Student: The target is an SCP2 domain-containing protein from Brevibacillus: MTVQETMAALADKINANPAGLEGLRAVFHFQLKDSGLFQITFSENAVSVVEGGPDEAACILEMSDSNFIKLVRGELNPTMAFMMGKLKVKGDLGLSLKLQSILQKYQ

The starting nanobody, numbered sequentially, is: QVQLQESGGGLVQAGGSLRLSCAASGSTSGIFIMGWYRQAPGKQRELVAVIVAESINYADSVKGRFTISRDNAKNTVYLQMDSLRPEDTAVYYCNAVGPSREQDFYWGQGTQVTVSS

Tutor: All structures here, and all judgments of stronger, weaker or unchanged binding, are computed rather than measured.

Student: The binder's Asn95, in CDR3, grazes target Met83. Is this binder improved by p.Asn95Gly?

Tutor: It appears not; predicted binding worsens. No reliable pose emerges, but with so little contact to lose, asparagine may matter for supporting the loop.

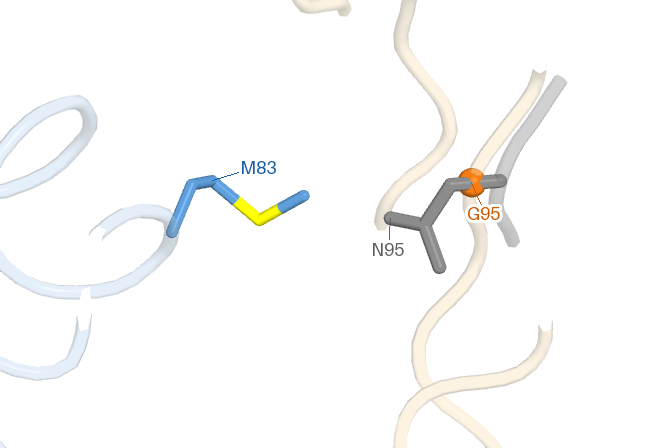
Binder p.Asn95Gly near target Met83, with the old side chain gray, the new orange and target residues blue. Dashes in these pictures mark polar contacts in a single prediction; a bond that most other predictions lack is treated as absent in the text.

Student: Binder Val50, in CDR2, rests against target Thr79 and Met83. Suppose p.Val50Ile were introduced. What would happen to binding?

Tutor: It would probably weaken. The pose is uncertain, though the extra carbon may crowd a snug spot.

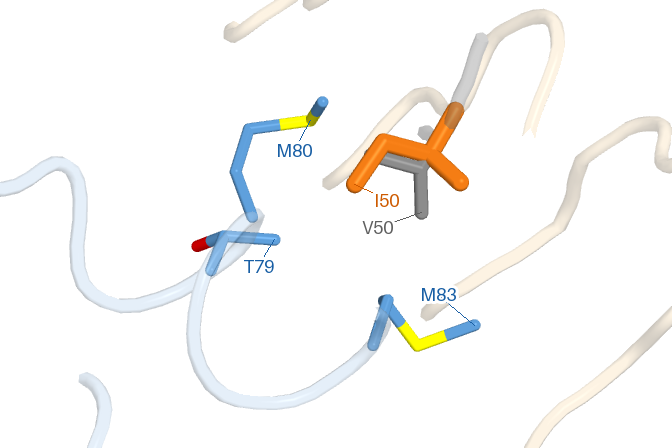
Binder p.Val50Ile with target Thr79, Met80 and Met83.

Student: Would p.Val50Gly, at that same contact with Thr79 and Met83, disrupt binding?

Tutor: Yes, predicted binding suffers, again without a dependable pose. Glycine presumably gives up the packing. With larger and smaller residues both losing, valine seems the right size.

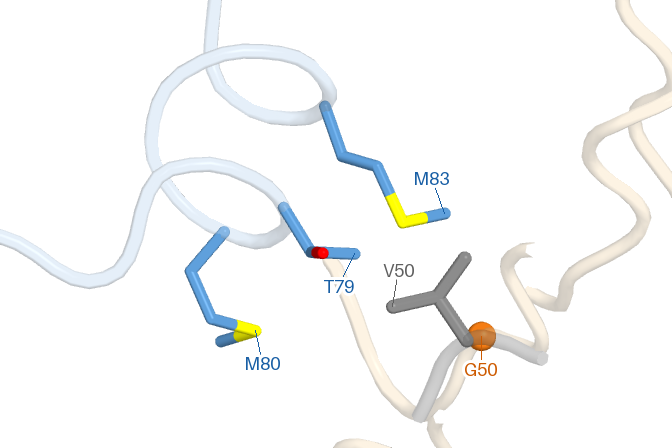
Binder p.Val50Gly with target Thr79, Met80 and Met83.

Student: Binder Phe105, in CDR3, lies against target Phe82. If we make p.Phe105Ile, do we lose affinity?

Tutor: Yes, predicted affinity falls. The new geometry is unclear, but a branched side chain may cover the target's ring less well than another ring does.

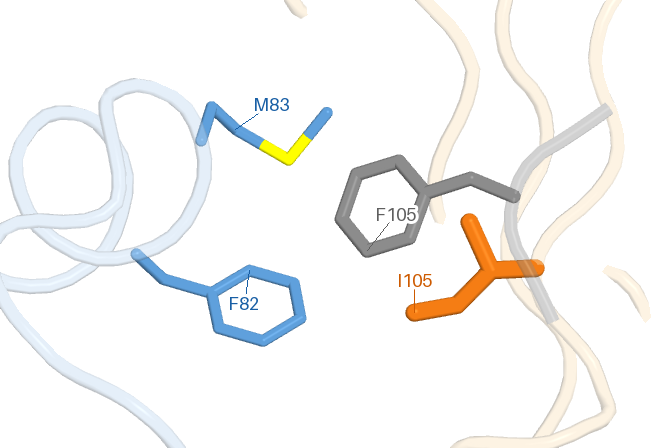
Binder p.Phe105Ile with target Phe82 and Met83.

Student: Binder Asn57, in CDR2, hydrogen-bonds to target Asn77 and touches Met80. Were the binder to carry p.Asn57Gly, how would it fare?

Tutor: Likely on par with the current lead, still the starting design. The pose is unresolved, but those side-chain contacts seem dispensable.

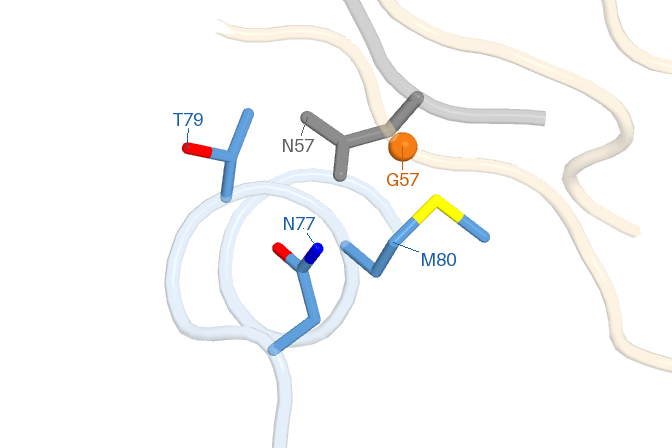
Binder p.Asn57Gly with target Asn77, Thr79 and Met80.

Student: Binder Val52, in CDR2, meets target Leu97. Is the binder improved by p.Val52Pro?

Tutor: It appears not; predicted binding worsens. There is no trustworthy pose, though proline might distort the backbone that presents this contact.

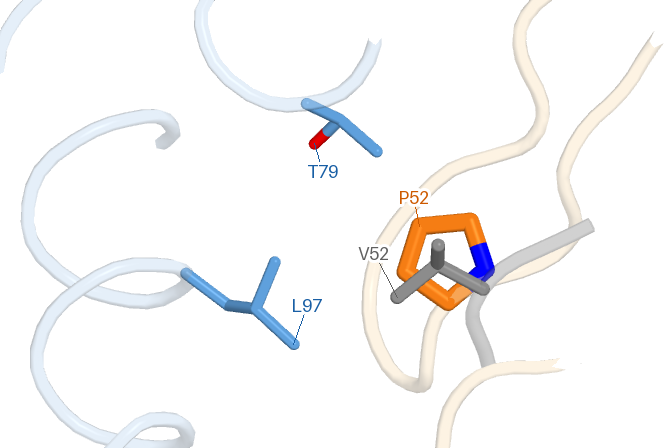
Binder p.Val52Pro with target Thr79 and Leu97.

Student: Binder Tyr58, in CDR2, only brushes target Met80. Suppose we introduce p.Tyr58Met. What happens to binding?

Tutor: Probably little change at all. Methionine brushes Met80 just as lightly, suggesting a peripheral position.

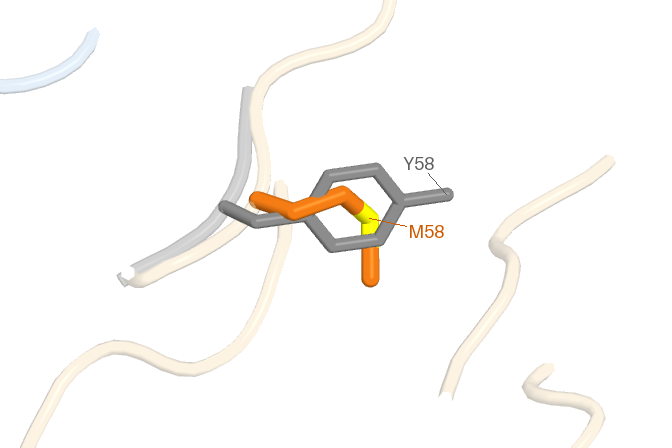
Binder p.Tyr58Met, with no target residue close enough to draw.

Student: Binder Arg101, in CDR3, skims target Val89, Lys90 and Gly91. Would p.Arg101Asn disrupt binding?

Tutor: No, predicted binding looks undisturbed. The variant cannot be placed with confidence, but arginine's length and charge apparently add little.

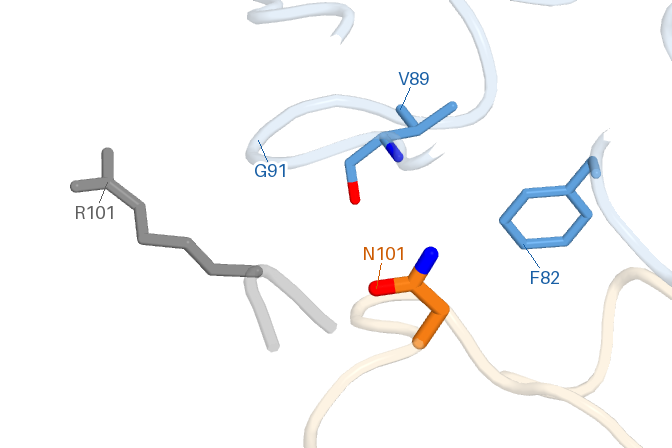
Binder p.Arg101Asn, laid onto the earlier pose, with target Phe82, Val89 and Gly91.

Student: Binder Gln103, in CDR3, contacts target Phe82 and Val89 and hydrogen-bonds to Val89's backbone. If we make p.Gln103Ser, do we lose affinity?

Tutor: No, predicted affinity is kept. Without a firm pose, I cannot say whether those contacts are replaced or simply unimportant.

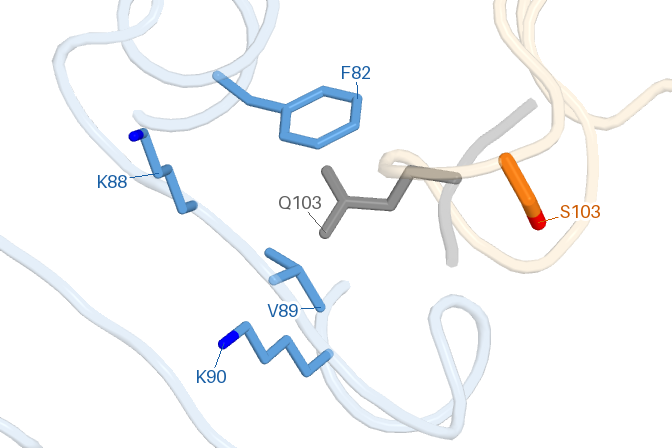
Binder p.Gln103Ser, laid onto the earlier pose, with target Phe82, Lys88, Val89 and Lys90.

Student: Binder Pro99, in CDR3, grazes target Gly91 and Leu93. How would a binder carrying p.Pro99Arg fare?

Tutor: Likely better, and it becomes the current lead. Arginine lightly touches target Asp92 and Gly94, while binder Gln103 gains a hydrogen bond to Gly91's backbone. A positive charge near Asp92 may help, as may freeing the backbone from proline's ring.

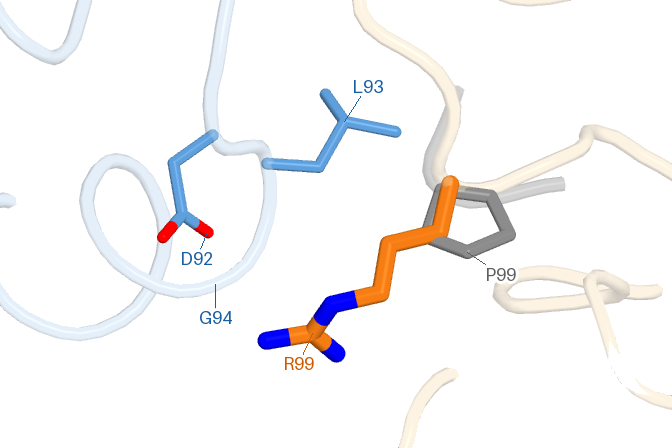
Binder p.Pro99Arg with target Asp92, Leu93 and Gly94.

Student: Binder Ile33, in CDR1, sits against target Phe82 and Met83. Is the binder improved by p.Ile33Gly?

Tutor: It appears not; predicted binding worsens. No clear pose results, but glycine probably leaves a gap against those hydrophobic residues.

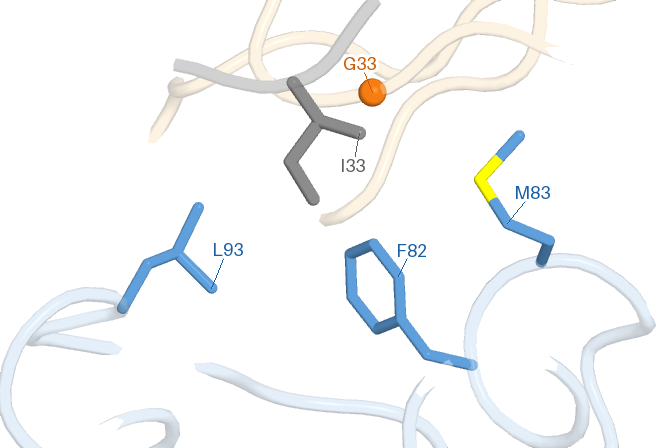
Binder p.Ile33Gly with target Phe82, Met83 and Leu93.

Student: Binder Arg101 now leans on target Gly91. Suppose p.Arg101Ser were introduced. What would happen to binding?

Tutor: Probably little change, so the current lead stays. Serine contacts target Phe82 and Leu93 and hydrogen-bonds to Val89's backbone, while binder Gln103 loses its bond to Gly91. Gains and losses may cancel.

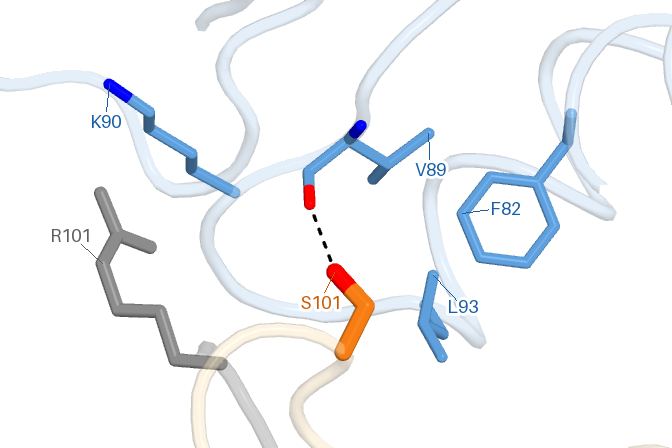
Binder p.Arg101Ser, with the old binder laid onto the new pose, beside target Phe82, Val89, Lys90 and Leu93.

Student: Back to binder Asn95 and its faint contact with target Met83: would p.Asn95Met disrupt binding?

Tutor: Yes, severely, the prediction says, and the pose is unreliable. Since glycine also loses, asparagine's particular size and polarity may support the binder's own structure.

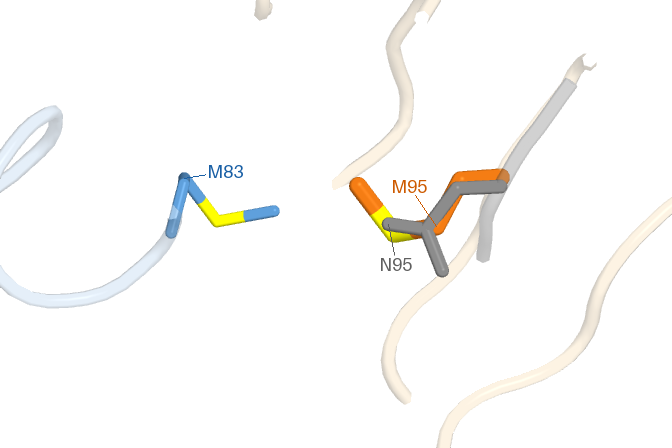
Binder p.Asn95Met near target Met83.

Student: Binder Val52 still touches target Leu97. If we make p.Val52Ile, do we lose affinity?

Tutor: Yes, predicted affinity falls. Isoleucine also touches Leu97, so the contacts do not explain the loss. Alongside proline, it suggests little tolerance for a different shape.

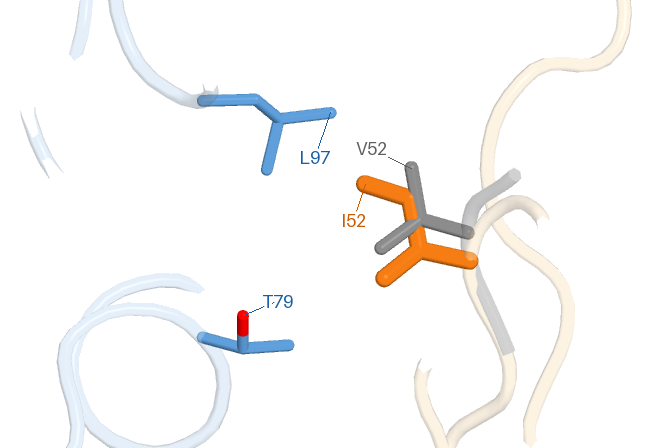
Binder p.Val52Ile with target Thr79 and Leu97.

Student: Binder Glu102, in CDR3, has no consistent target contact. Were the binder to carry p.Glu102Pro, how would it fare?

Tutor: Likely better, making this the current lead. Proline nestles against target Phe82, Val89, Lys90 and Leu93. Binder Ile33 now reaches Leu93, and binder Arg99 forms a backbone-to-backbone hydrogen bond with it, although Gln103's bond to Gly91 goes. The nonpolar ring probably fills this patch while stiffening the loop.

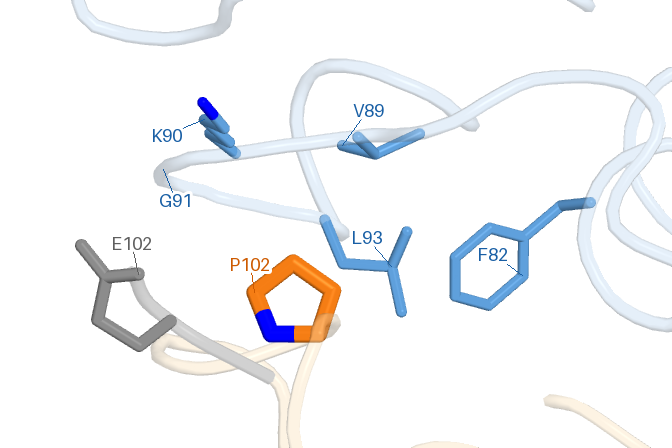
Binder p.Glu102Pro, with the old binder laid onto the new pose, beside target Phe82, Val89, Lys90, Gly91 and Leu93.

Student: Besides that backbone bond, binder Arg99 now makes a salt bridge with target Asp92. Is the binder improved by p.Arg99Ser?

Tutor: It appears not; predicted binding worsens sharply. Serine keeps only a faint touch on target Leu93. It lacks the charge and reach to pair with Asp92, which probably loosens the backbone bond too.

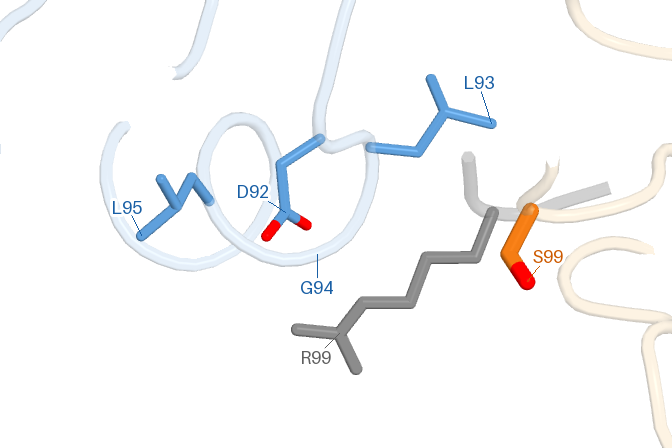
Binder p.Arg99Ser with target Asp92, Leu93, Gly94 and Leu95.

Student: Binder Phe32, in CDR1, covers target Leu93, Gly94 and Leu97. Suppose p.Phe32Leu were introduced. What would happen to binding?

Tutor: It would likely improve greatly, and this becomes the current lead. Leucine contacts only Leu93, which binder Val97 now reaches too. The smaller side chain may let the surfaces settle together better, despite touching fewer residues itself.

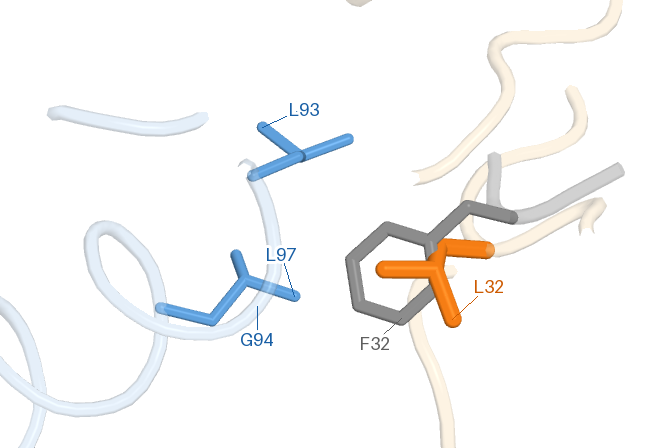
Binder p.Phe32Leu with target Leu93, Gly94 and Leu97.

Student: In this design, binder Arg99 lies against target Asp92, keeping the salt bridge and the backbone bond to Leu93. Would p.Arg99Ser disrupt binding here?

Tutor: Yes, predicted binding drops steeply. Serine holds no lasting contact, binder Ile33 leaves Leu93, and binder Pro102 leaves Phe82 and Val89. New contacts from binder Val52, Arg101 and Gln103 do not compensate. Arginine seems to anchor the surrounding loop.

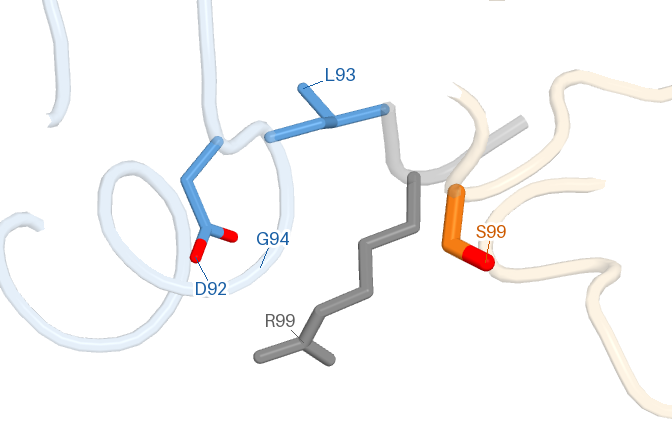
Binder p.Arg99Ser with target Asp92, Leu93 and Gly94.

Student: Binder Pro102 fits against target Phe82, Val89, Lys90, Gly91 and Leu93. If we make p.Pro102Gln, do we lose affinity?

Tutor: Yes, predicted affinity falls a long way. Glutamine finds no stable contact. Binder Arg101 gains a contact with Gly91, but Arg99 loses its salt bridge, Ile33 leaves Leu93 and Phe105 leaves Met83. Uncharged glutamine sits idle as glutamate did, so proline's advantage probably comes from its shape and rigidity.

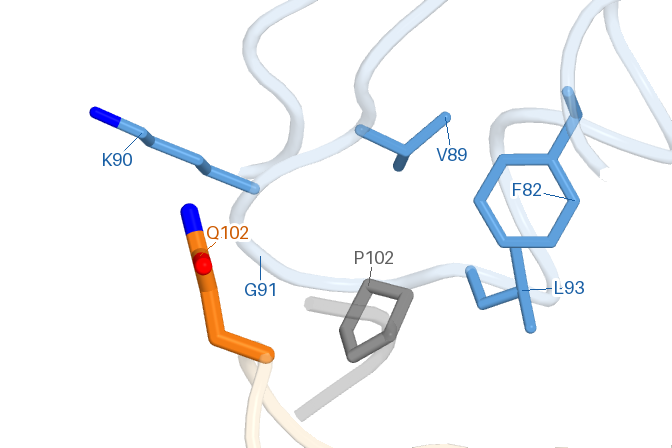
Binder p.Pro102Gln with target Phe82, Val89, Lys90, Gly91 and Leu93.

Student: Which design is best overall?

Tutor: The one carrying p.Phe32Leu+p.Pro99Arg+p.Glu102Pro, predicted to bind far better than the start, with a confidently modelled interface: QVQLQESGGGLVQAGGSLRLSCAASGSTSGILIMGWYRQAPGKQRELVAVIVAESINYADSVKGRFTISRDNAKNTVYLQMDSLRPEDTAVYYCNAVGRSRPQDFYWGQGTQVTVSS

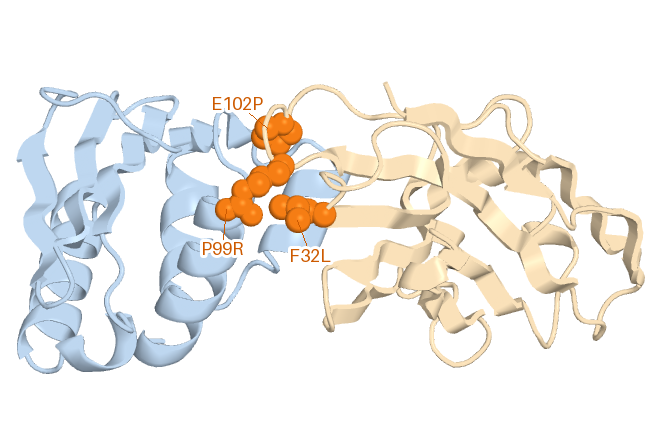
The final complex, with the target pale blue, the binder pale orange and the changed side chains as orange spheres.

Student: What does this target want from a binder?

Tutor: The predictions favor closely fitted hydrophobic side chains around target Phe82, Met83 and Leu93. On the binder, that means leucine at 32, isoleucine at 33, valine at 50 and 52, and an aromatic ring at 105. Binder Tyr37, Leu47 and Val97 also contact Met83, with Tyr37 hydrogen-bonding to its backbone, though their importance is untested.

In CDR3, they favor arginine at 99 to pair with target Asp92 and proline at 102 to fill the patch by Phe82, Val89 and Leu93. These two seem to hold each other in place. Binder Asn95 is best kept despite its minimal contact, while 57, 58, 101 and 103 tolerate the mutations tried.

They disfavor extra bulk at 32, 50 or 52, glycine at 33 or 50, proline at 52, serine at 99, and a long polar side chain at 102.